# A nanobody against a RelE-family toxin

The starting design was a nanobody that lay across a largely helical face of its target, a RelE-family toxin from a *Capnocytophaga* toxin-antitoxin system. All structures and binding effects described here were inferred by computation, not observed in experiments.

Target sequence: MVIRWSFEAKKDYHNSLDYWEEHNGSFEYSSKIIKAVEELELELSNTPLYLGRYSRELQMYVRDILKGRFLIYFTVNEAEDLIEIHYFRGVKQQSIE

Starting nanobody: DVQLVESGGGLVQAGGSLRLSCAASGFTISNSLLYWGRQAPGKGREWVSGILVRFDYIAYASSVKGRFTISRDNAKNTLYLQMNNLKPEDTALYYCVKVKLAGAYGDSGDDDYDYWGQGTQVTVSS

Structure prediction before any mutation:
Amino acid sequence: MVIRWSFEAKKDYHNSLDYWEEHNGSFEYSSKIIKAVEELELELSNTPLYLGRYSRELQMYVRDILKGRFLIYFTVNEAEDLIEIHYFRGVKQQSIE
Amino acid sequence: DVQLVESGGGLVQAGGSLRLSCAASGFTISNSLLYWGRQAPGKGREWVSGILVRFDYIAYASSVKGRFTISRDNAKNTLYLQMNNLKPEDTALYYCVKVKLAGAYGDSGDDDYDYWGQGTQVTVSS
């Protein structure tokens, strides 16, 4: 499956990377976030049996990375073989559910 | 065969500028996480600036913000570091690093460690 990021998801991802680099004064934690995102993207692109928790309110699947510290919200379009990532949220951010 | 070759180091007076290059081979930088680090004599390694090329995400250590600019040329498969207003404290061996990612975008997932260049020496005289 092909993975596409919405403009909003890319923006939230960048903001989270910036926040943690500024907070820590170091690139190391942001590197861990990036590694975990790519691991999830590889897993999702390989058509996993388990997609994630389904949020009825958002009508999206939800996966976490780094032991629940960040949430990734996405939809699956089977007709186009496409996964679209709509939101990227740190757990400390206000919930969108 | 992943290789990273740094160049552009040298001796420069305080307030001066240098441009470092990191020529990459054995992988395409367009889908990579790359960074510049440095190590001063008798000190530990310090992260300087990083880029996640696929997203055009760039970050800088606070000690170099506003003075250093990371960039790349995907066609030349090369990472750059423009260093302006250099200070004696910037004296170090500068190296580039390719961070191992999961390979979702054409990078291999089988290697468990990062690749390091040998570095280029920057010496800033007062």

Numbering runs sequentially along each chain rather than by an antibody scheme, and residues are the binder's unless marked as the target's.

In CDR2, F55 rested against target W5, K10, Y13 and H14, Y57 hydrogen-bonded to target D18, and R54 formed salt bridges with target E38 and E41. L33 of CDR1 and L52 of CDR2 met at target I34, while framework W47 touched target F27. CDR3 followed the target helix from K35 to L42. Each candidate was compared with the reference, the best design up to that point, beginning with this one.

## CDR2 and the flanking loops

Candidate 1 combined L33→I, G50→L and Y57→K. L33 had touched target S31 and I34, G50 had no stable partner, and Y57 had lain against target H14, L17, D18 and F27. The candidate was expected to be a much weaker binder, and no reliable pose emerged. Lysine could in principle pair with target D18, but it lacks a broad ring face, and leucine at 50 may have added crowding.

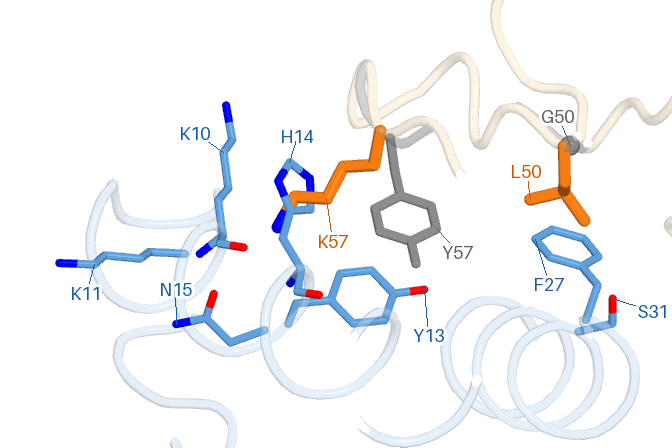
Y57→K and G50→L overlaid on the reference pose near target Y13, H14 and F27, with old side chains gray, new ones orange and target residues blue. Here and below, any dashes link polar atoms that lie close in one sampled model; the text counts only contacts that most of the models share.

Candidate 2 carried F55→S, L101→Q and Y105→M. These replaced the ring beside target W5 and Y13, the leucine against target K35 and E38, and a hydrogen-bond donor to target E41. A far weaker binder was expected. The complex could not be modelled with confidence, plausibly because nonpolar surface and a hydrogen bond were removed together.

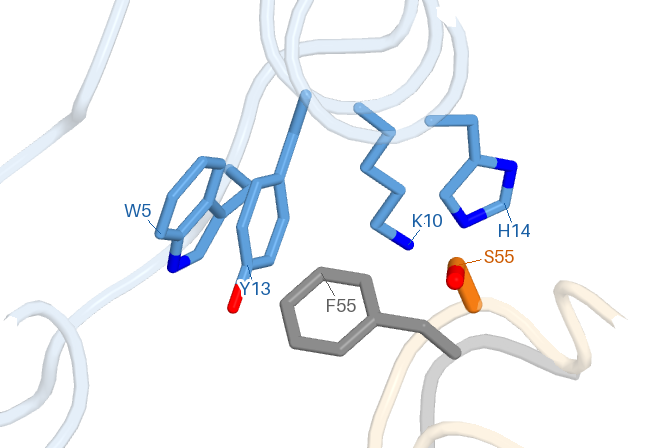
F55→S overlaid on the reference pose beside target W5, K10, Y13 and H14.

Candidate 3 paired I58→V with A102→P. I58 had no lasting contact, and A102 sat against target E38 and E39. This candidate was expected to be a stronger binder and became the reference, with both substitutions carried forward. P102 kept the same partners, while V58 grazed target D18. Proline restricts the backbone and may have steadied CDR3, although its effect was not isolated.

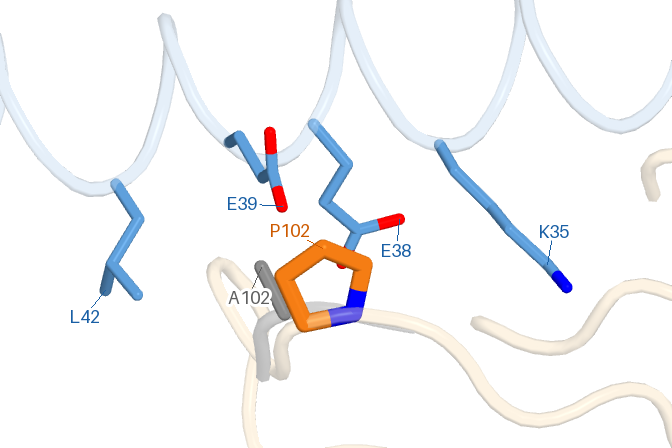
A102→P near target K35, E38, E39 and L42.

Candidate 4 introduced F55→Y and Y57→V. In the new reference, F55 lay against target W5, K10 and Y13, and Y57 hydrogen-bonded to both target D18 and E21. The prediction was for a much weaker binder, with no dependable pose. Valine could supply neither the reach nor the hydroxyl of Y57, while the added hydroxyl at 55 may have fitted poorly.

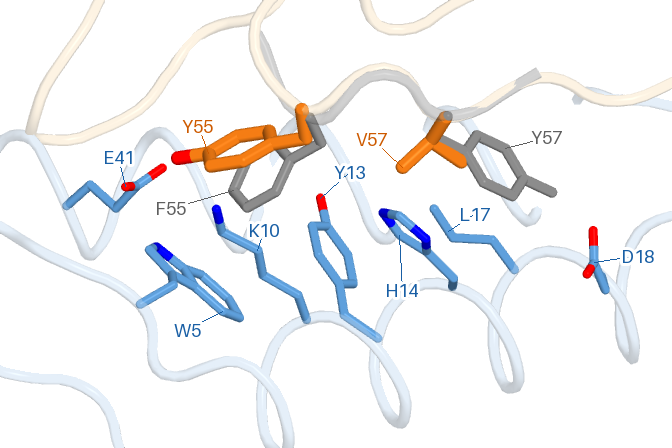
Y57→V and F55→Y overlaid on the reference pose near target W5, Y13, H14, L17 and D18.

Candidate 5 enlarged one leucine and shortened another, through L33→F and L52→V. Both had touched target I34, with L33 also reaching target F27 and L52 target Y13. It was expected to be a far weaker binder. F33 added target S31 and K65 gained a salt bridge to target E21, but V52 lost target Y13, Y57 lost its bond to the target D18 backbone, and A104 left target E38 and L42. The reshaped pair probably shifted how the nanobody sat.

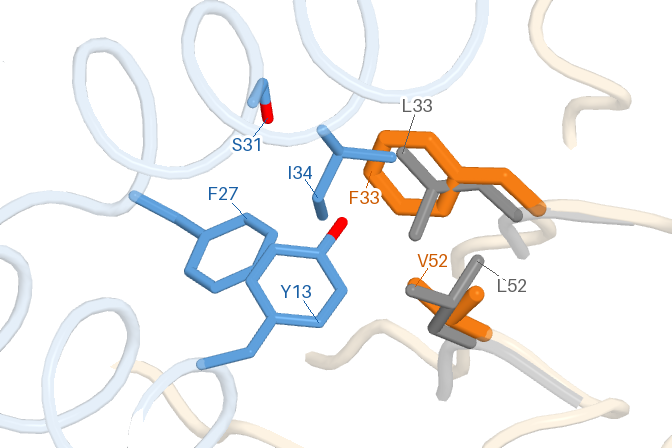
L33→F and L52→V around target Y13, F27, S31 and I34.

In candidate 6, R54→Y replaced the arginine paired with target E41, and F55→I replaced the ring beside target W5 and Y13. A much weaker binder was predicted, and its placement was uncertain. Tyrosine cannot form a salt bridge, and isoleucine, which branches next to the backbone, may have suited the neighbouring site poorly.

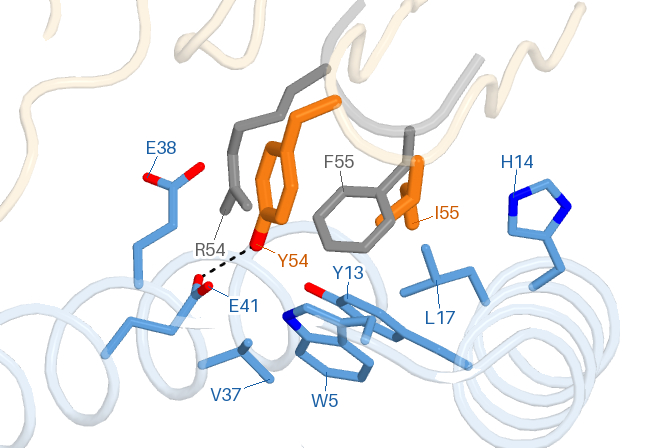
F55→I and R54→Y near target W5, Y13, H14, E38 and E41.

Candidate 7 contained Y57→V, K100→N and G103→D. Y57 had bonded to target D18 and E21, whereas K100 only brushed target K35, and G103 target E38 and L42. The expectation was a far weaker binder. No reliable pose was found. Besides removing the tyrosine's bonds, the substitutions put a negative charge near an already acidic helix, which may have caused repulsion.

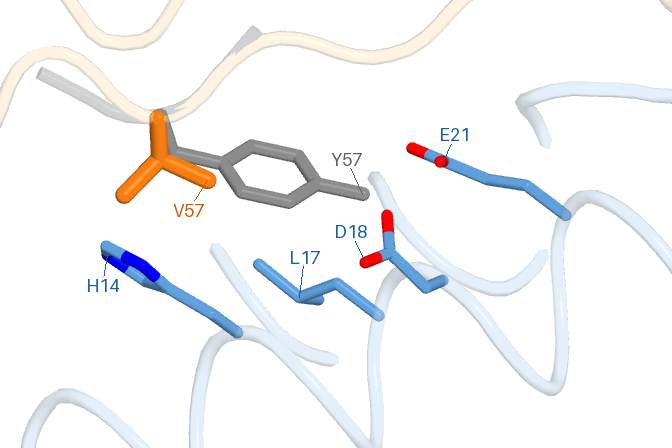
Y57→V overlaid on the reference pose beside target H14, L17, D18 and E21.

## The helix from target I34 to L42

Candidate 8 joined L52→I to Y105→N. L52 had lain between target Y13 and I34, and Y105 had hydrogen-bonded to target E41. It was expected to be a much weaker binder and had no well-defined pose. Asparagine can donate hydrogen bonds but may have been too short here, and isoleucine, despite matching leucine in size, has a different shape.

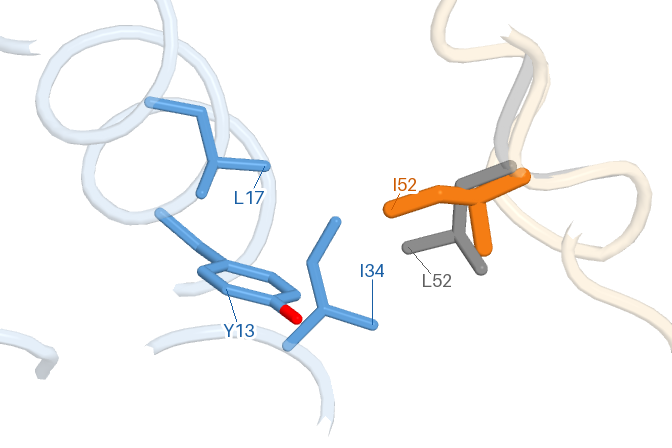
L52→I among target Y13, L17 and I34.

Candidate 9 placed tyrosine at two sites, with F55→Y beside target W5, K10 and Y13, and L101→Y where leucine had rested on target K35 and E38. The computation pointed to a far weaker binder, without settling on a pose. Either site may have lacked room for a larger side chain ending in a polar group.

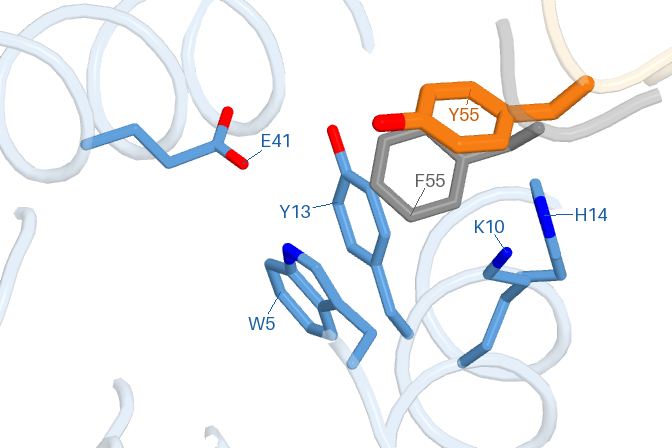
F55→Y near target W5, K10, Y13, H14 and E41.

Candidate 10 brought together L33→Y, L101→K and Y105→Q. The old residues had touched target F27 and I34, target K35 and E38, and target E41, respectively. This was expected to be a much weaker binder, and no trustworthy complex resulted. Lysine might seem suited to target E38, but it would also approach the positive target K35. The other substitutions could equally have been responsible.

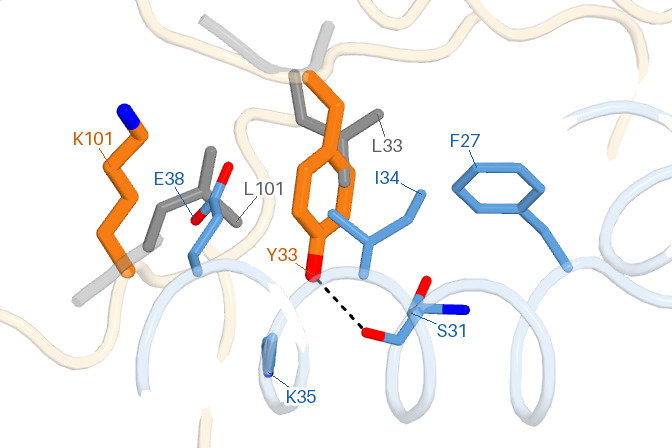
L33→Y and L101→K near target F27, I34, K35 and E38.

Candidate 11 exchanged two leucines for amides, L52→Q against target Y13 and I34 and L101→N against target K35 and E38. A far weaker binder was expected, with no secure placement on the target. Amides give up favourable contacts with water when buried, and these sites may have offered no hydrogen bonds in return.

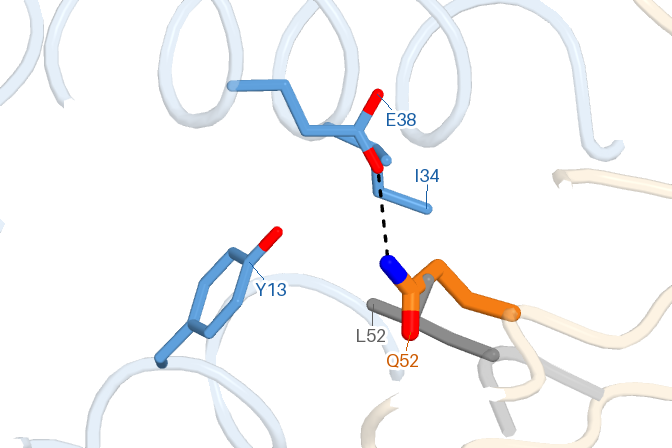
L52→Q near target Y13, I34 and E38.

## The patch around target W5 and Y13

Candidate 12 combined F55→M with S108→P. F55 had packed against target W5, K10 and Y13, with a backbone hydrogen bond to target H14, while S108 had no stable contact. The candidate was expected to be a stronger binder, so both substitutions passed into the reference. M55 kept the packing, although the backbone bond was not seen. W47 gained target S26, L52 lost target Y13, and P108 stayed off the target. Flexible methionine may have fitted the patch better, or proline may have stiffened CDR3.

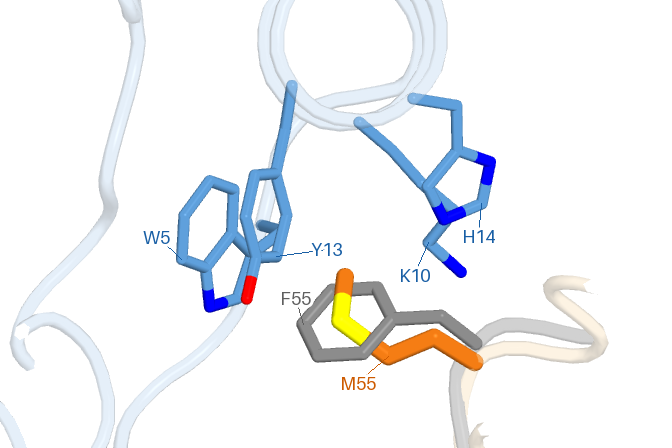
F55→M against target W5, K10, Y13 and H14.

Candidate 13 carried M55→F, V58→K and Y113→A. M55 had covered target W5, K10 and Y13, V58 had grazed target D18, and Y113 had no steady partner. It was expected to be a weaker binder. F55 added target H14, L52 regained target Y13 and Y57 reached target F27, while K58 and A113 made no lasting contact. However, Y57 lost target E21 and W47 lost target S26, which may have outweighed the gains.

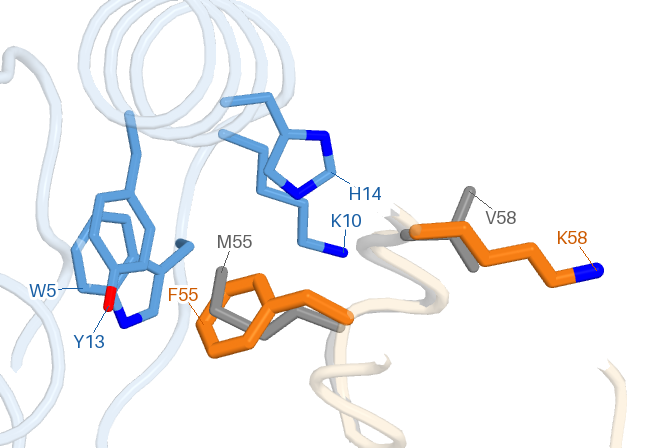
M55→F and V58→K, shown with target W5, K10, Y13 and H14.

Candidate 14 made two conservative substitutions, L52→I beside target I34 and Y57→F at the residue bonded to target D18 and E21. A much weaker binder was predicted, and the pose was unresolved. Phenylalanine keeps the ring but lacks the hydroxyl, suggesting that the side-chain hydrogen bonds mattered. L52→I had also appeared in candidate 8, however, and could share the blame.

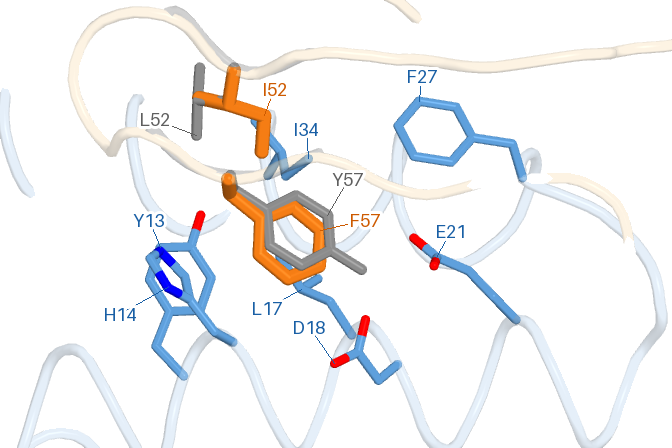
Y57→F and L52→I overlaid on the reference pose near target L17, D18, E21 and I34.

## CDR3 and the edges of the interface

Candidate 15 introduced L101→F and P102→I. L101 had rested on target K35 and E38, and P102 on target E38 and E39. The result was expected to be a far weaker binder. F101 held no steady contact, I102 only skimmed target K35, and A104 lost target E38. The bulkier pair apparently kept the loop from lying against the helix.

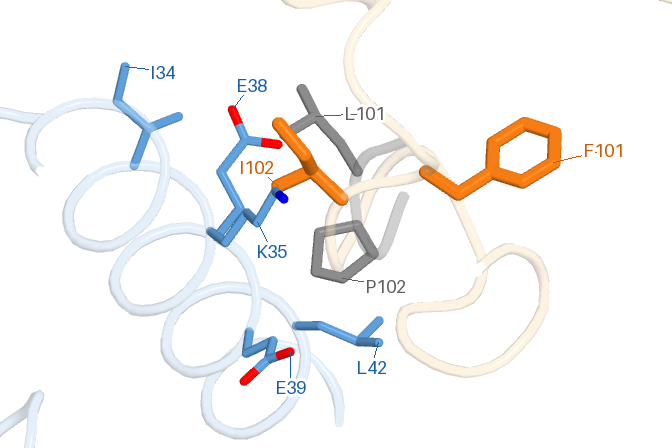
P102→I and L101→F near target K35, E38, E39 and L42.

Candidate 16 applied M55→F and V58→K while leaving Y113 in place, again altering the residues beside target W5, K10 and Y13 and near target D18. It was expected to be a much weaker binder. F55 kept methionine's partners, K58 had none, and A104 lost target E41. These small differences explain neither the size of the drop nor why it exceeded that of candidate 13.

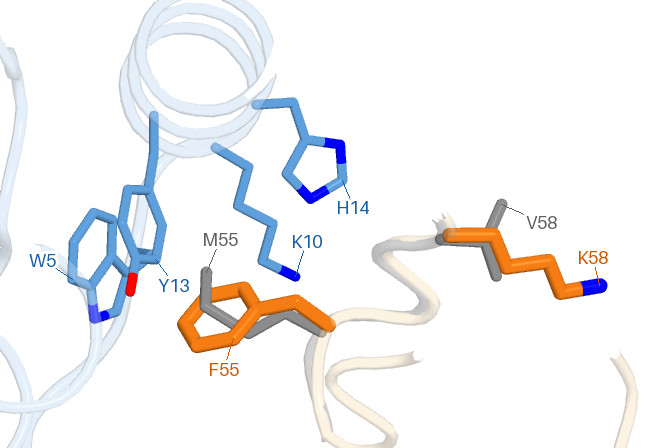
M55→F and V58→K, with target W5, K10, Y13 and H14 in view.

Candidate 17 paired P102→S, next to target E38 and E39, with Y105→L, at the hydrogen bond to target E41. The prediction was a far weaker binder. Neither new residue kept a stable contact, A104 left target E38 and E41, and A59 left target F27. Losing both a backbone restraint and a hydrogen-bond donor probably loosened CDR3.

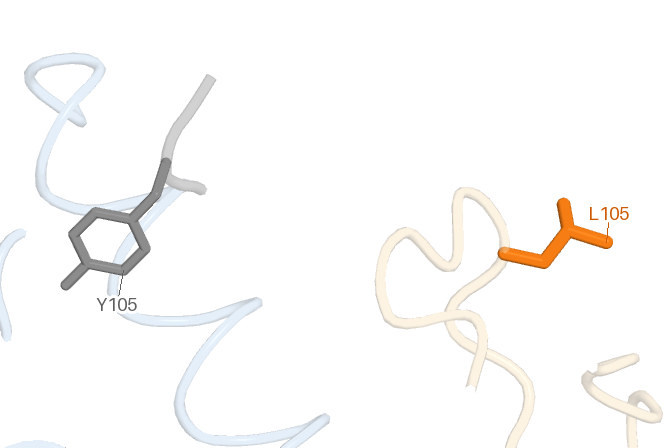
Y105→L with the earlier binder overlaid on the new pose, where no target residue is near enough to be drawn.

Candidate 18 combined Y35→L, V53→I and K100→P. Y35 and V53 had no steady target contact, and K100 had only brushed target K35. A stronger binder was expected, and this became the reference with all three substitutions. L35 now packed against target F27, as did Y57, and W47 reached target E21. I53 stayed off the target, and P100 still brushed target K35. A59 lost target F27, L101 lost target K35 and A104 lost target E38. Better enclosure of target F27 or a stiffer CDR3 could account for the gain.

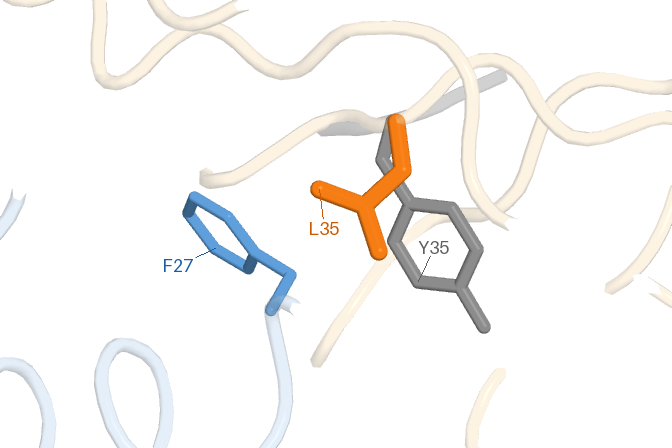
Y35→L beside target F27.

Candidate 19 carried M55→S and Y105→H. M55 had packed against target W5, K10 and Y13, with its backbone bonded to target H14, and Y105 had lain on target E38 and E41. It was expected to be a much weaker binder. S55 added a side-chain hydrogen bond to target H14, and L101 regained target K35. But the packing at 55 disappeared, H105 had no stable partner, and Y57 lost target E21 and the target D18 backbone. The new bond apparently could not offset these losses.

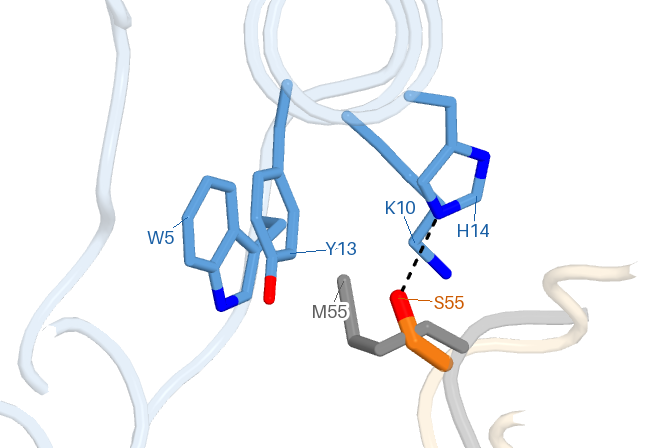
M55→S beside target W5, K10, Y13 and H14.

## What the target wants from a binder

Candidate 18 was the best design overall. It was expected to be a far stronger binder than the start, and its interface was modelled with confidence. It carried Y35→L, V53→I, F55→M, I58→V, K100→P, A102→P and S108→P.

Final nanobody: DVQLVESGGGLVQAGGSLRLSCAASGFTISNSLLLWGRQAPGKGREWVSGILIRMDYVAYASSVKGRFTISRDNAKNTLYLQMNNLKPEDTALYYCVKVPLPGAYGDPGDDDYDYWGQGTQVTVSS

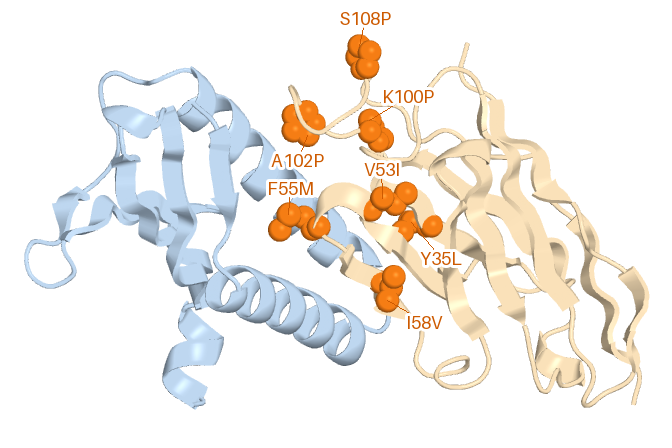
The whole final complex, with the target pale blue, the binder pale orange and side chains that differ from the start as orange spheres.

Because substitutions always came in groups, preferences at single positions remain inferences. In CDR2, the predictions favored tyrosine at 57, with its ring on target H14, L17 and F27 and hydrogen bonds to target D18 and E21. They favored a sizeable nonpolar residue at 55 against target W5, K10 and Y13, with methionine in the best design and phenylalanine workable. R54 supplied the positive charge for target E38 and E41.

Around target F27 and I34, the predictions favored leucines at 33, 35 and 52, supported by W47. Along the acidic helix they favored L101, P102 and Y105, in a CDR3 that further prolines at 100 and 108 may have stiffened.

The predictions disfavored candidates that replaced either contacting tyrosine, put serine, tyrosine or isoleucine at 55, or gave positions 33, 52 or 101 an aromatic, polar or differently branched side chain. Lysine at 58 and aspartate at 103 also appeared only in candidates expected to be weaker binders. The predicted gains came from keeping the main contacts while adjusting the packing and backbone around them.